# A minibinder against the laminin IV type A domain of laminin gamma-1

The binder covers a surface made mostly of loops on the laminin IV type A domain of zebrafish laminin subunit gamma-1. The site runs from a pair of aromatic residues, across a central loop of charged and nonpolar side chains, to a patch of prolines beside a helix.

Target sequence: RDDEGWKGKQRDDSSVPVQWSPSSGEISLISEDYFPIYFVAPDKFLHNQLLSYGQNLTLNFRIQRHDARLSAEDVVLEGSGLRVAVPLIAQGNSYPGEETQTFVFRLHDTTDYPWRPTIKHADFQKLLYNLTSIMIRGTYSAQSAGYLDNVSLVTARRGPGTPARWVEK

The 86-residue minibinder meets this surface with helices 2 and 3 and the loop between them.

Starting sequence: MKKLNATKEDIKELIKEFKKLAKKKGYKIIYEYLKMAEERIDSMSAEEAGEELKEIVLVLNYVYDKELGEFLIELLKKKFGEEFFN

Predicted complex (target, then binder):
Amino acid sequence: RDDEGWKGKQRDDSSVPVQWSPSSGEISLISEDYFPIYFVAPDKFLHNQLLSYGQNLTLNFRIQRHDARLSAEDVVLEGSGLRVAVPLIAQGNSYPGEETQTFVFRLHDTTDYPWRPTIKHADFQKLLYNLTSIMIRGTYSAQSAGYLDNVSLVTARRGPGTPARWVEK
Amino acid sequence: MKKLNATKEDIKELIKEFKKLAKKKGYKIIYEYLKMAEERIDSMSAEEAGEELKEIVLVLNYVYDKELGEFLIELLKKKFGEEFFN
Repeated sequence: RDDEGWKGKQRDDSSVPVQWSPSSGEISLISEDYFPIYFVAPDKFLHNQLLSYGQNLTLNFRIQRHDARLSAEDVVLEGSGLRVAVPLIAQGNSYPGEETQTFVFRLHDTTDYPWRPTIKHADFQKLLYNLTSIMIRGTYSAQSAGYLDNVSLVTARRGPGTPARWVEK
Repeated sequence: MKKLNATKEDIKELIKEFKKLAKKKGYKIIYEYLKMAEERIDSMSAEEAGEELKEIVLVLNYVYDKELGEFLIELLKKKFGEEFFN
């Protein structure tokens, strides 16, 4: 199959290819050291995503070994020159383990879903209006892999004629 | 100030102290991650260890204890320079 346009990003901003498993449909990243490598989302998740304001970004994720380090920036969003990030446990998620888990991130600026830095209501909407980057932390330990699947960006509208939620991979 | 002004020994001592504090305050997840950091610090560079300590303190600040987290962030900035959090 293919990586569907997903890429890896190292801390020096260099791009690396993700690995793809045709049998599981997962993409993966592996790091030799303790610095993170991030999955970078393709264009279909970007640009005007204002309809996802107040909705969820969901994903399936697991790590190769149960030795993940804690992260303050498990998901990073950039748009309209703004940047916010969030720890996954700040949104009620369990921390990554060897078994696949579904992680949920509410795309909202309220203190219940504490994206950092704290930005105003209108600025979060402005960020989603011109979303230029979604990064999902892919590695949590040295010589260890992270596996991502089933990324969905929910929208307030789904299909013609009736407002509905939209799920996209 | 230097870009990285932390030695691995300085970071190790801080992890031990912050671990005691997390245990006293009942922040079990923070305690466990500090313990894991302490156990693997010899396999890390000073930069890697510093990043791990920074990440743990930021999560403490964001999720568990805003006031304590802010205090520890300022303590780390004074000890290692403002750029520690860049």

All structures here are computed models, and the binding outcomes are predicted from them, not measured. Each round alters the baseline, meaning the best design so far.

## The aromatic pair and central loop

What follows from M44E/E55Q, in the binder's connecting loop and helix 3? Predicted affinity falls. Binder position 44 trades contact with target Tyr34 for a salt bridge to target Arg69, while Gln55 preserves the contacts of Glu55. Binder Arg40 and Ser43 also leave Tyr34, and Glu47 loses its salt bridge to target Arg11. These losses may outweigh the new ion pair, though neither substitution is tested alone.

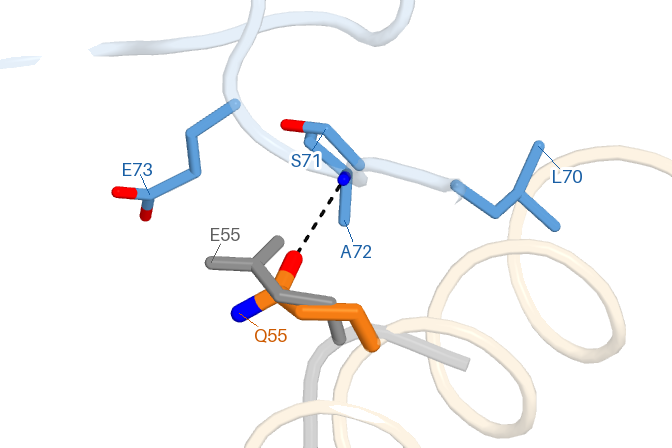
E55Q near target Leu70, Ser71, Ala72 and Glu73, with the old side chain gray, the new one orange and target residues blue. Each close-up shows one of several predicted models, with close polar atoms joined by dashes; the description keeps to bonds found in a majority of the models.

How does the binder fare with E47I/E55I, both in helix 3? The pair is predicted to be very harmful. In the baseline, Glu47 pairs with target Arg11 and touches Phe35, while Glu55 hydrogen-bonds to the backbone of target Ala72. Isoleucine can supply neither polar interaction, a plausible cause, but the variant cannot be placed reliably on the target.

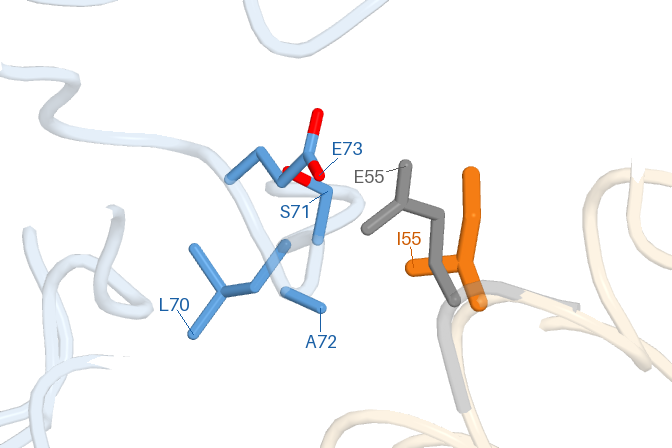
E55I beside target Leu70, Ser71, Ala72 and Glu73.

## Around target Leu70 and Pro87

What does I56H do in binder helix 3? It is predicted to be neutral, so Ile56 stays. Histidine rests against target Leu70 as isoleucine does, suggesting that a moderately sized polar ring is tolerated. Nearby, binder Arg40 exchanges a hydrogen bond to the backbone of target Asp67 for a salt bridge with that residue.

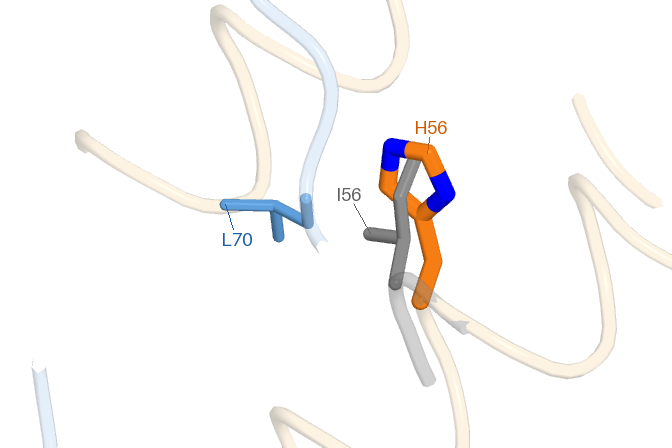
I56H next to target Leu70.

Farther along helix 3, what is the effect of Y62E? The calculation strongly disfavors it. Binder Tyr62 lies against target Pro87 and Arg116. Glutamate could in principle pair with the arginine, but no dependable complex emerges. A short, charged side chain is probably a poor cover for the proline ring.

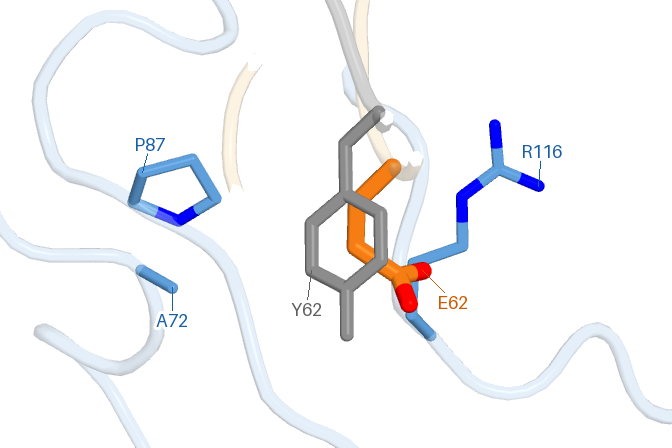
Y62E with target Ala72, Pro87 and Arg116.

Does Y33F, in binder helix 2, change the prediction? It is predicted to be harmless but brings no gain, and is not kept. Phenylalanine retains the tyrosine's contacts with target Arg69, Leu70 and Tyr95, so the hydroxyl appears dispensable. New salt bridges from binder Glu51 and Glu55 to target Arg11 and Arg137 yield no net benefit.

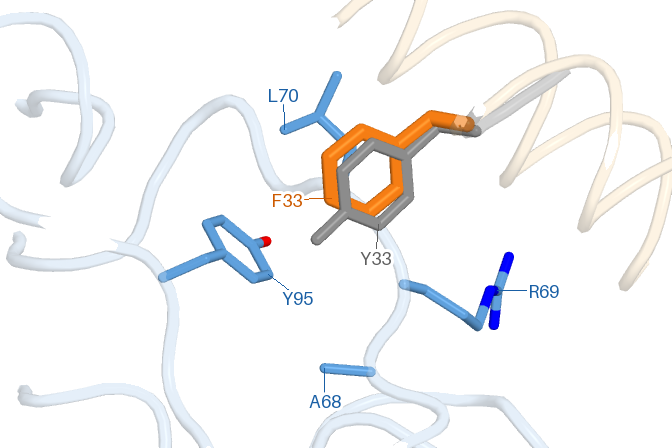
Y33F among target Ala68, Arg69, Leu70 and Tyr95.

What happens when Y33G removes that side chain? Predicted affinity rises slightly, and Gly33 enters the baseline. The glycine only grazes target Leu70, giving up Arg69 and Tyr95, and binder Val59 also loses touch with Leu70. The contacts do not explain the gain, but the ring seems unnecessary.

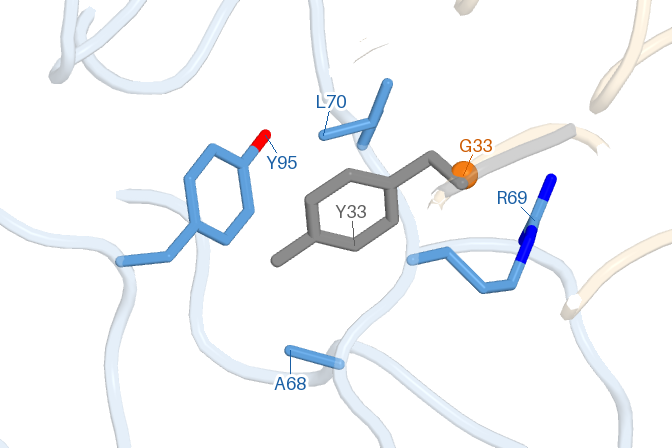
Y33G among target Ala68, Arg69, Leu70 and Tyr95.

How does Y62I, in helix 3, compare with this baseline? It is predicted to be beneficial and is carried forward. Binder Ile62 keeps target Pro87 and Arg116 and reaches Pro114, while contact with target Ala72 and a backbone hydrogen bond to Arg116 disappear. A branched hydrocarbon may fit the nonpolar proline rings better than tyrosine does.

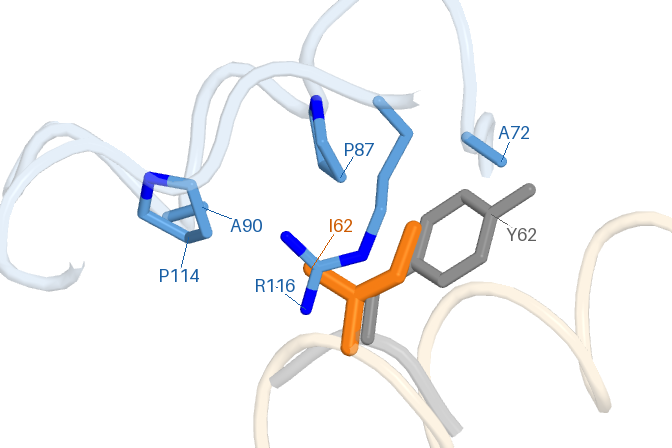
Y62I with target Ala72, Pro87, Ala90, Pro114 and Arg116.

What comes of G33I/V59N, one substitution in each contacting helix? Predicted affinity falls steeply. In the baseline, binder Gly33 just brushes target Leu70, and Val59 nestles against target Ser71, Ala72 and Ile89. The variant's placement is too uncertain to assign new contacts. Asparagine may be too polar for the valine's site, or isoleucine may crowd position 33; their effects cannot be separated.

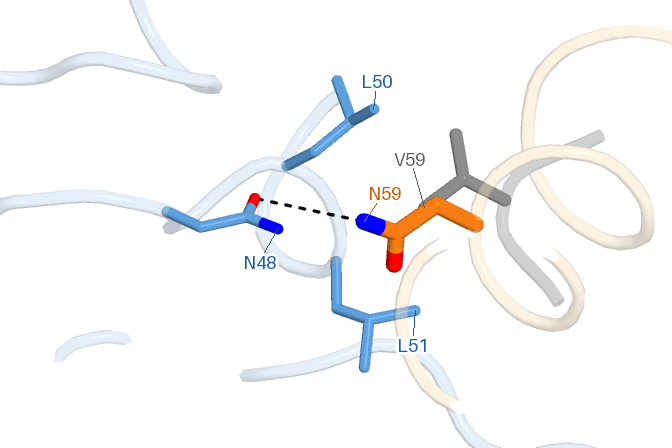
V59N, with the old binder laid onto the new pose and target Asn48, Leu50 and Leu51 drawn.

## Around target Tyr34 and Arg69

Where binder helix 2 runs into the loop, what does S43I/M44I do? The pair is predicted to be neutral, leaving the baseline unchanged. Ile43 loses the serine's hydrogen bond to target Tyr34 and scarcely reaches the ring, while Ile44 leans on it as methionine does. That hydrogen bond seems expendable, at least in this combination.

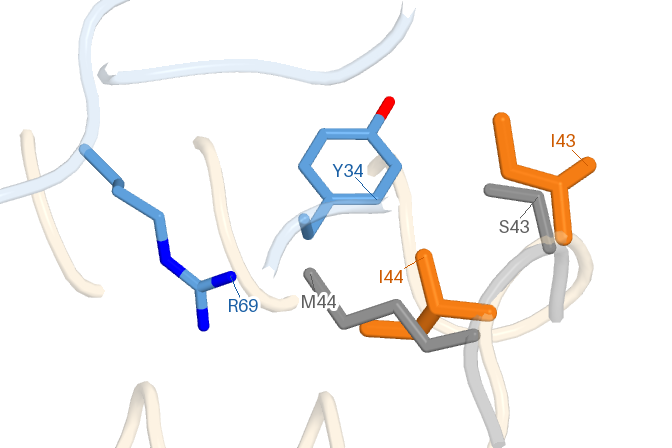
S43I/M44I beside target Tyr34 and Arg69.

How does the charge reversal E48R, early in helix 3, turn out? It is predicted to be highly deleterious. Binder Glu48 sits near target Asp33, so a positive charge might look attractive. Arg48 keeps the hydrogen bond to the backbone of target Tyr34, but loses Phe35 and approaches the target's positive Arg69. Binder Ser43 and Met44 also release Tyr34, and Glu47 parts from target Arg11. The substitution apparently swaps one repulsion for another while unsettling its neighbors.

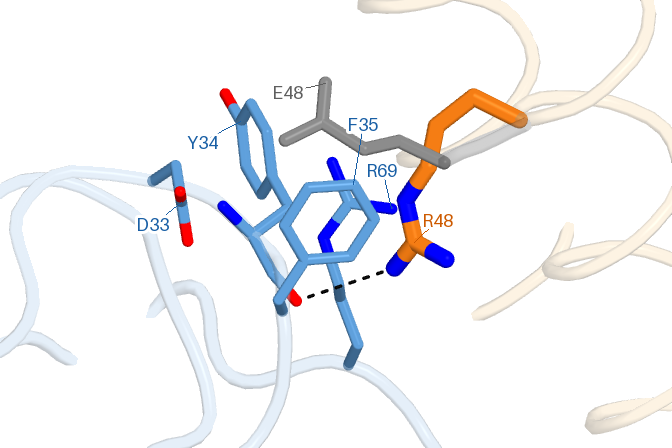
E48R with target Asp33, Tyr34, Phe35 and Arg69.

What about M36L/E52D, which shortens side chains in helices 2 and 3? The calculation slightly favors the pair, and both join the baseline. Binder Leu36 keeps the methionine's contact with target Asp67 and adds Arg69, while Asp52 preserves the glutamate's salt bridge to that arginine. The shorter side chains may seat it more snugly.

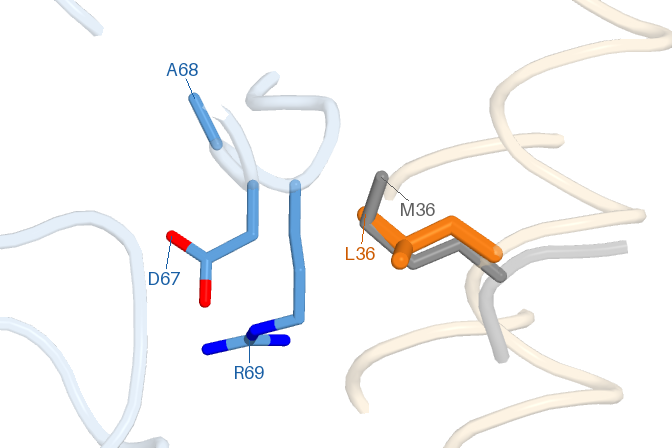
M36L near target Asp67, Ala68 and Arg69.

What results from M44L in the connecting loop? Predicted affinity falls sharply. In this baseline, binder Met44 touches target Tyr34 and Arg69, whereas leucine reaches only Tyr34. Binder Leu36 loses target Asp67 and Arg69, and Ser43 loses its hydrogen bond, although binder Arg40 and Glu48 gain contacts. Methionine's flexible reach may matter here. Since isoleucine is tolerated alongside S43I in an earlier baseline, branching alone is an unlikely explanation.

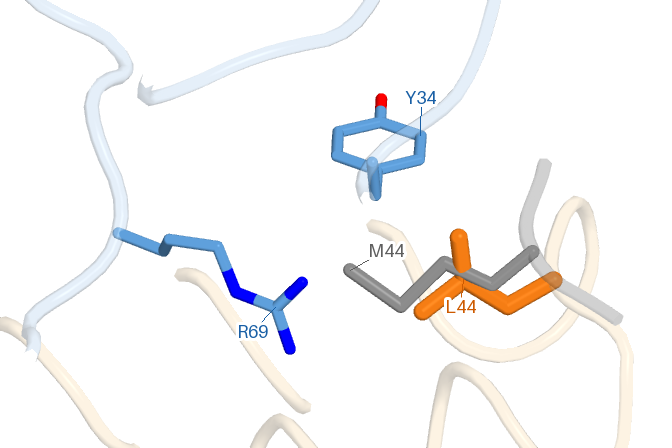
M44L beside target Tyr34 and Arg69.

## Along the face of binder helix 3

How is I56F received in the middle of this helix? It is strongly disfavored by the calculation. Phenylalanine still meets target Leu70, but binder Leu36 shifts from target Asp67 and Arg69 to Ala68, and binder Val63 loses target Ile89. Given that the smaller histidine is tolerated earlier, the phenyl ring may be bulky enough to displace surrounding contacts.

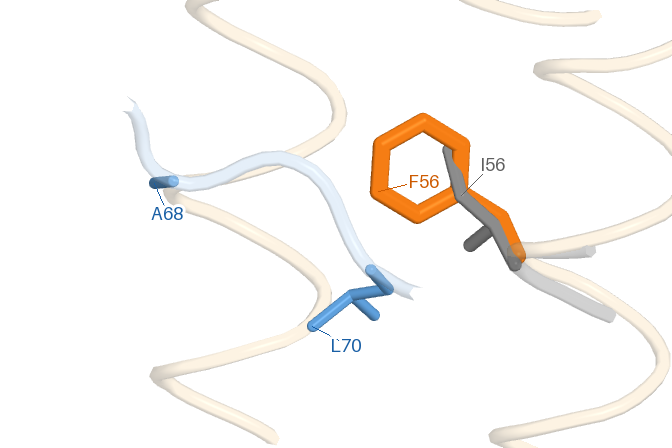
I56F with target Ala68 and Leu70.

What if D52E restores the longer acid while Leu36 stays? The substitution is predicted to be harmful. Either acid forms a salt bridge with target Arg69, but with glutamate, binder Leu36 loses that arginine and binder Arg40 brings a like charge close to it. This round isolates a benefit of Asp52 in the presence of Leu36, perhaps through better positioning of Arg69.

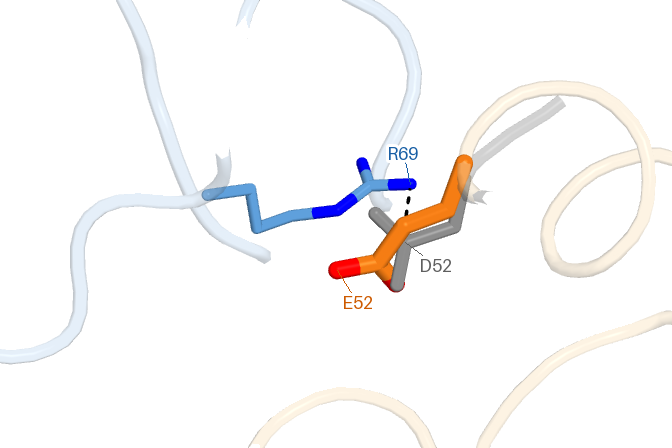
D52E next to target Arg69.

What does a positive charge do when I62R places it late in the helix? Predicted affinity falls slightly, so Ile62 stays. Binder Arg62 retains target Pro87 and Arg116 and hydrogen-bonds to the backbone of Ala72, but loses Pro114 and faces the like charge of Arg116. Its long hydrocarbon stem and new hydrogen bond may explain why the cost is mild compared with that of glutamate.

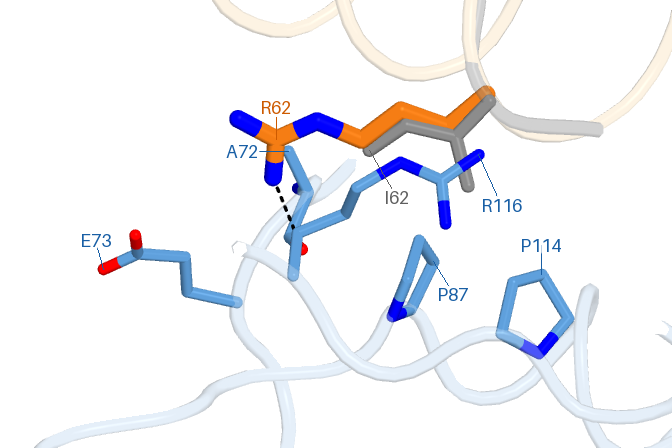
I62R among target Ala72, Glu73, Pro87, Pro114 and Arg116.

## The interface as a whole

The best design carries Y33G/M36L/E52D/Y62I, and the calculation favors it over the start by a wide margin.

Its sequence: MKKLNATKEDIKELIKEFKKLAKKKGYKIIYEGLKLAEERIDSMSAEEAGEDLKEIVLVLNIVYDKELGEFLIELLKKKFGEEFFN

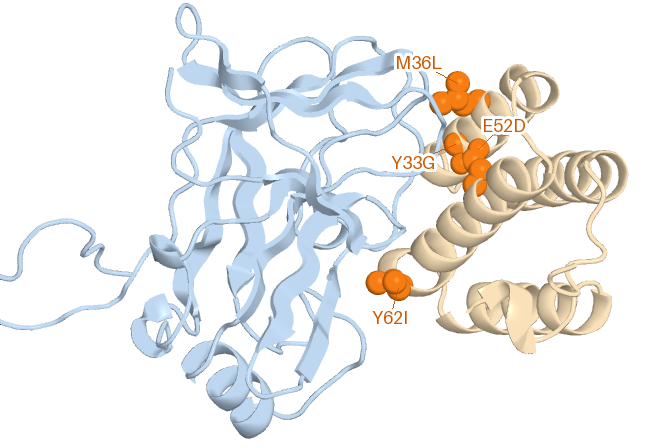
The whole final complex, with the target pale blue, the binder pale orange and side chains that differ from the start as orange spheres.

At the target's proline patch, the predictions favor a branched nonpolar side chain at binder position 62. Along the central loop, they favor the short acid Asp52 with Leu36 around target Arg69, and a medium-sized residue at binder position 56 against target Leu70. Binder position 33 needs no aromatic ring.

Near the target's aromatic pair, the favored design keeps flexible Met44 and acidic Glu48. It also keeps Glu47 and Glu55 for polar interactions and Val59 for nonpolar contact, although support for these comes only from paired substitutions.

The predictions argue against charge at binder position 62, especially glutamate, and against phenylalanine at 56, arginine at 48 and leucine at 44. Several disfavored variants keep a local contact while their neighbors lose theirs, so each side chain is best judged by its effect on the surrounding interface too.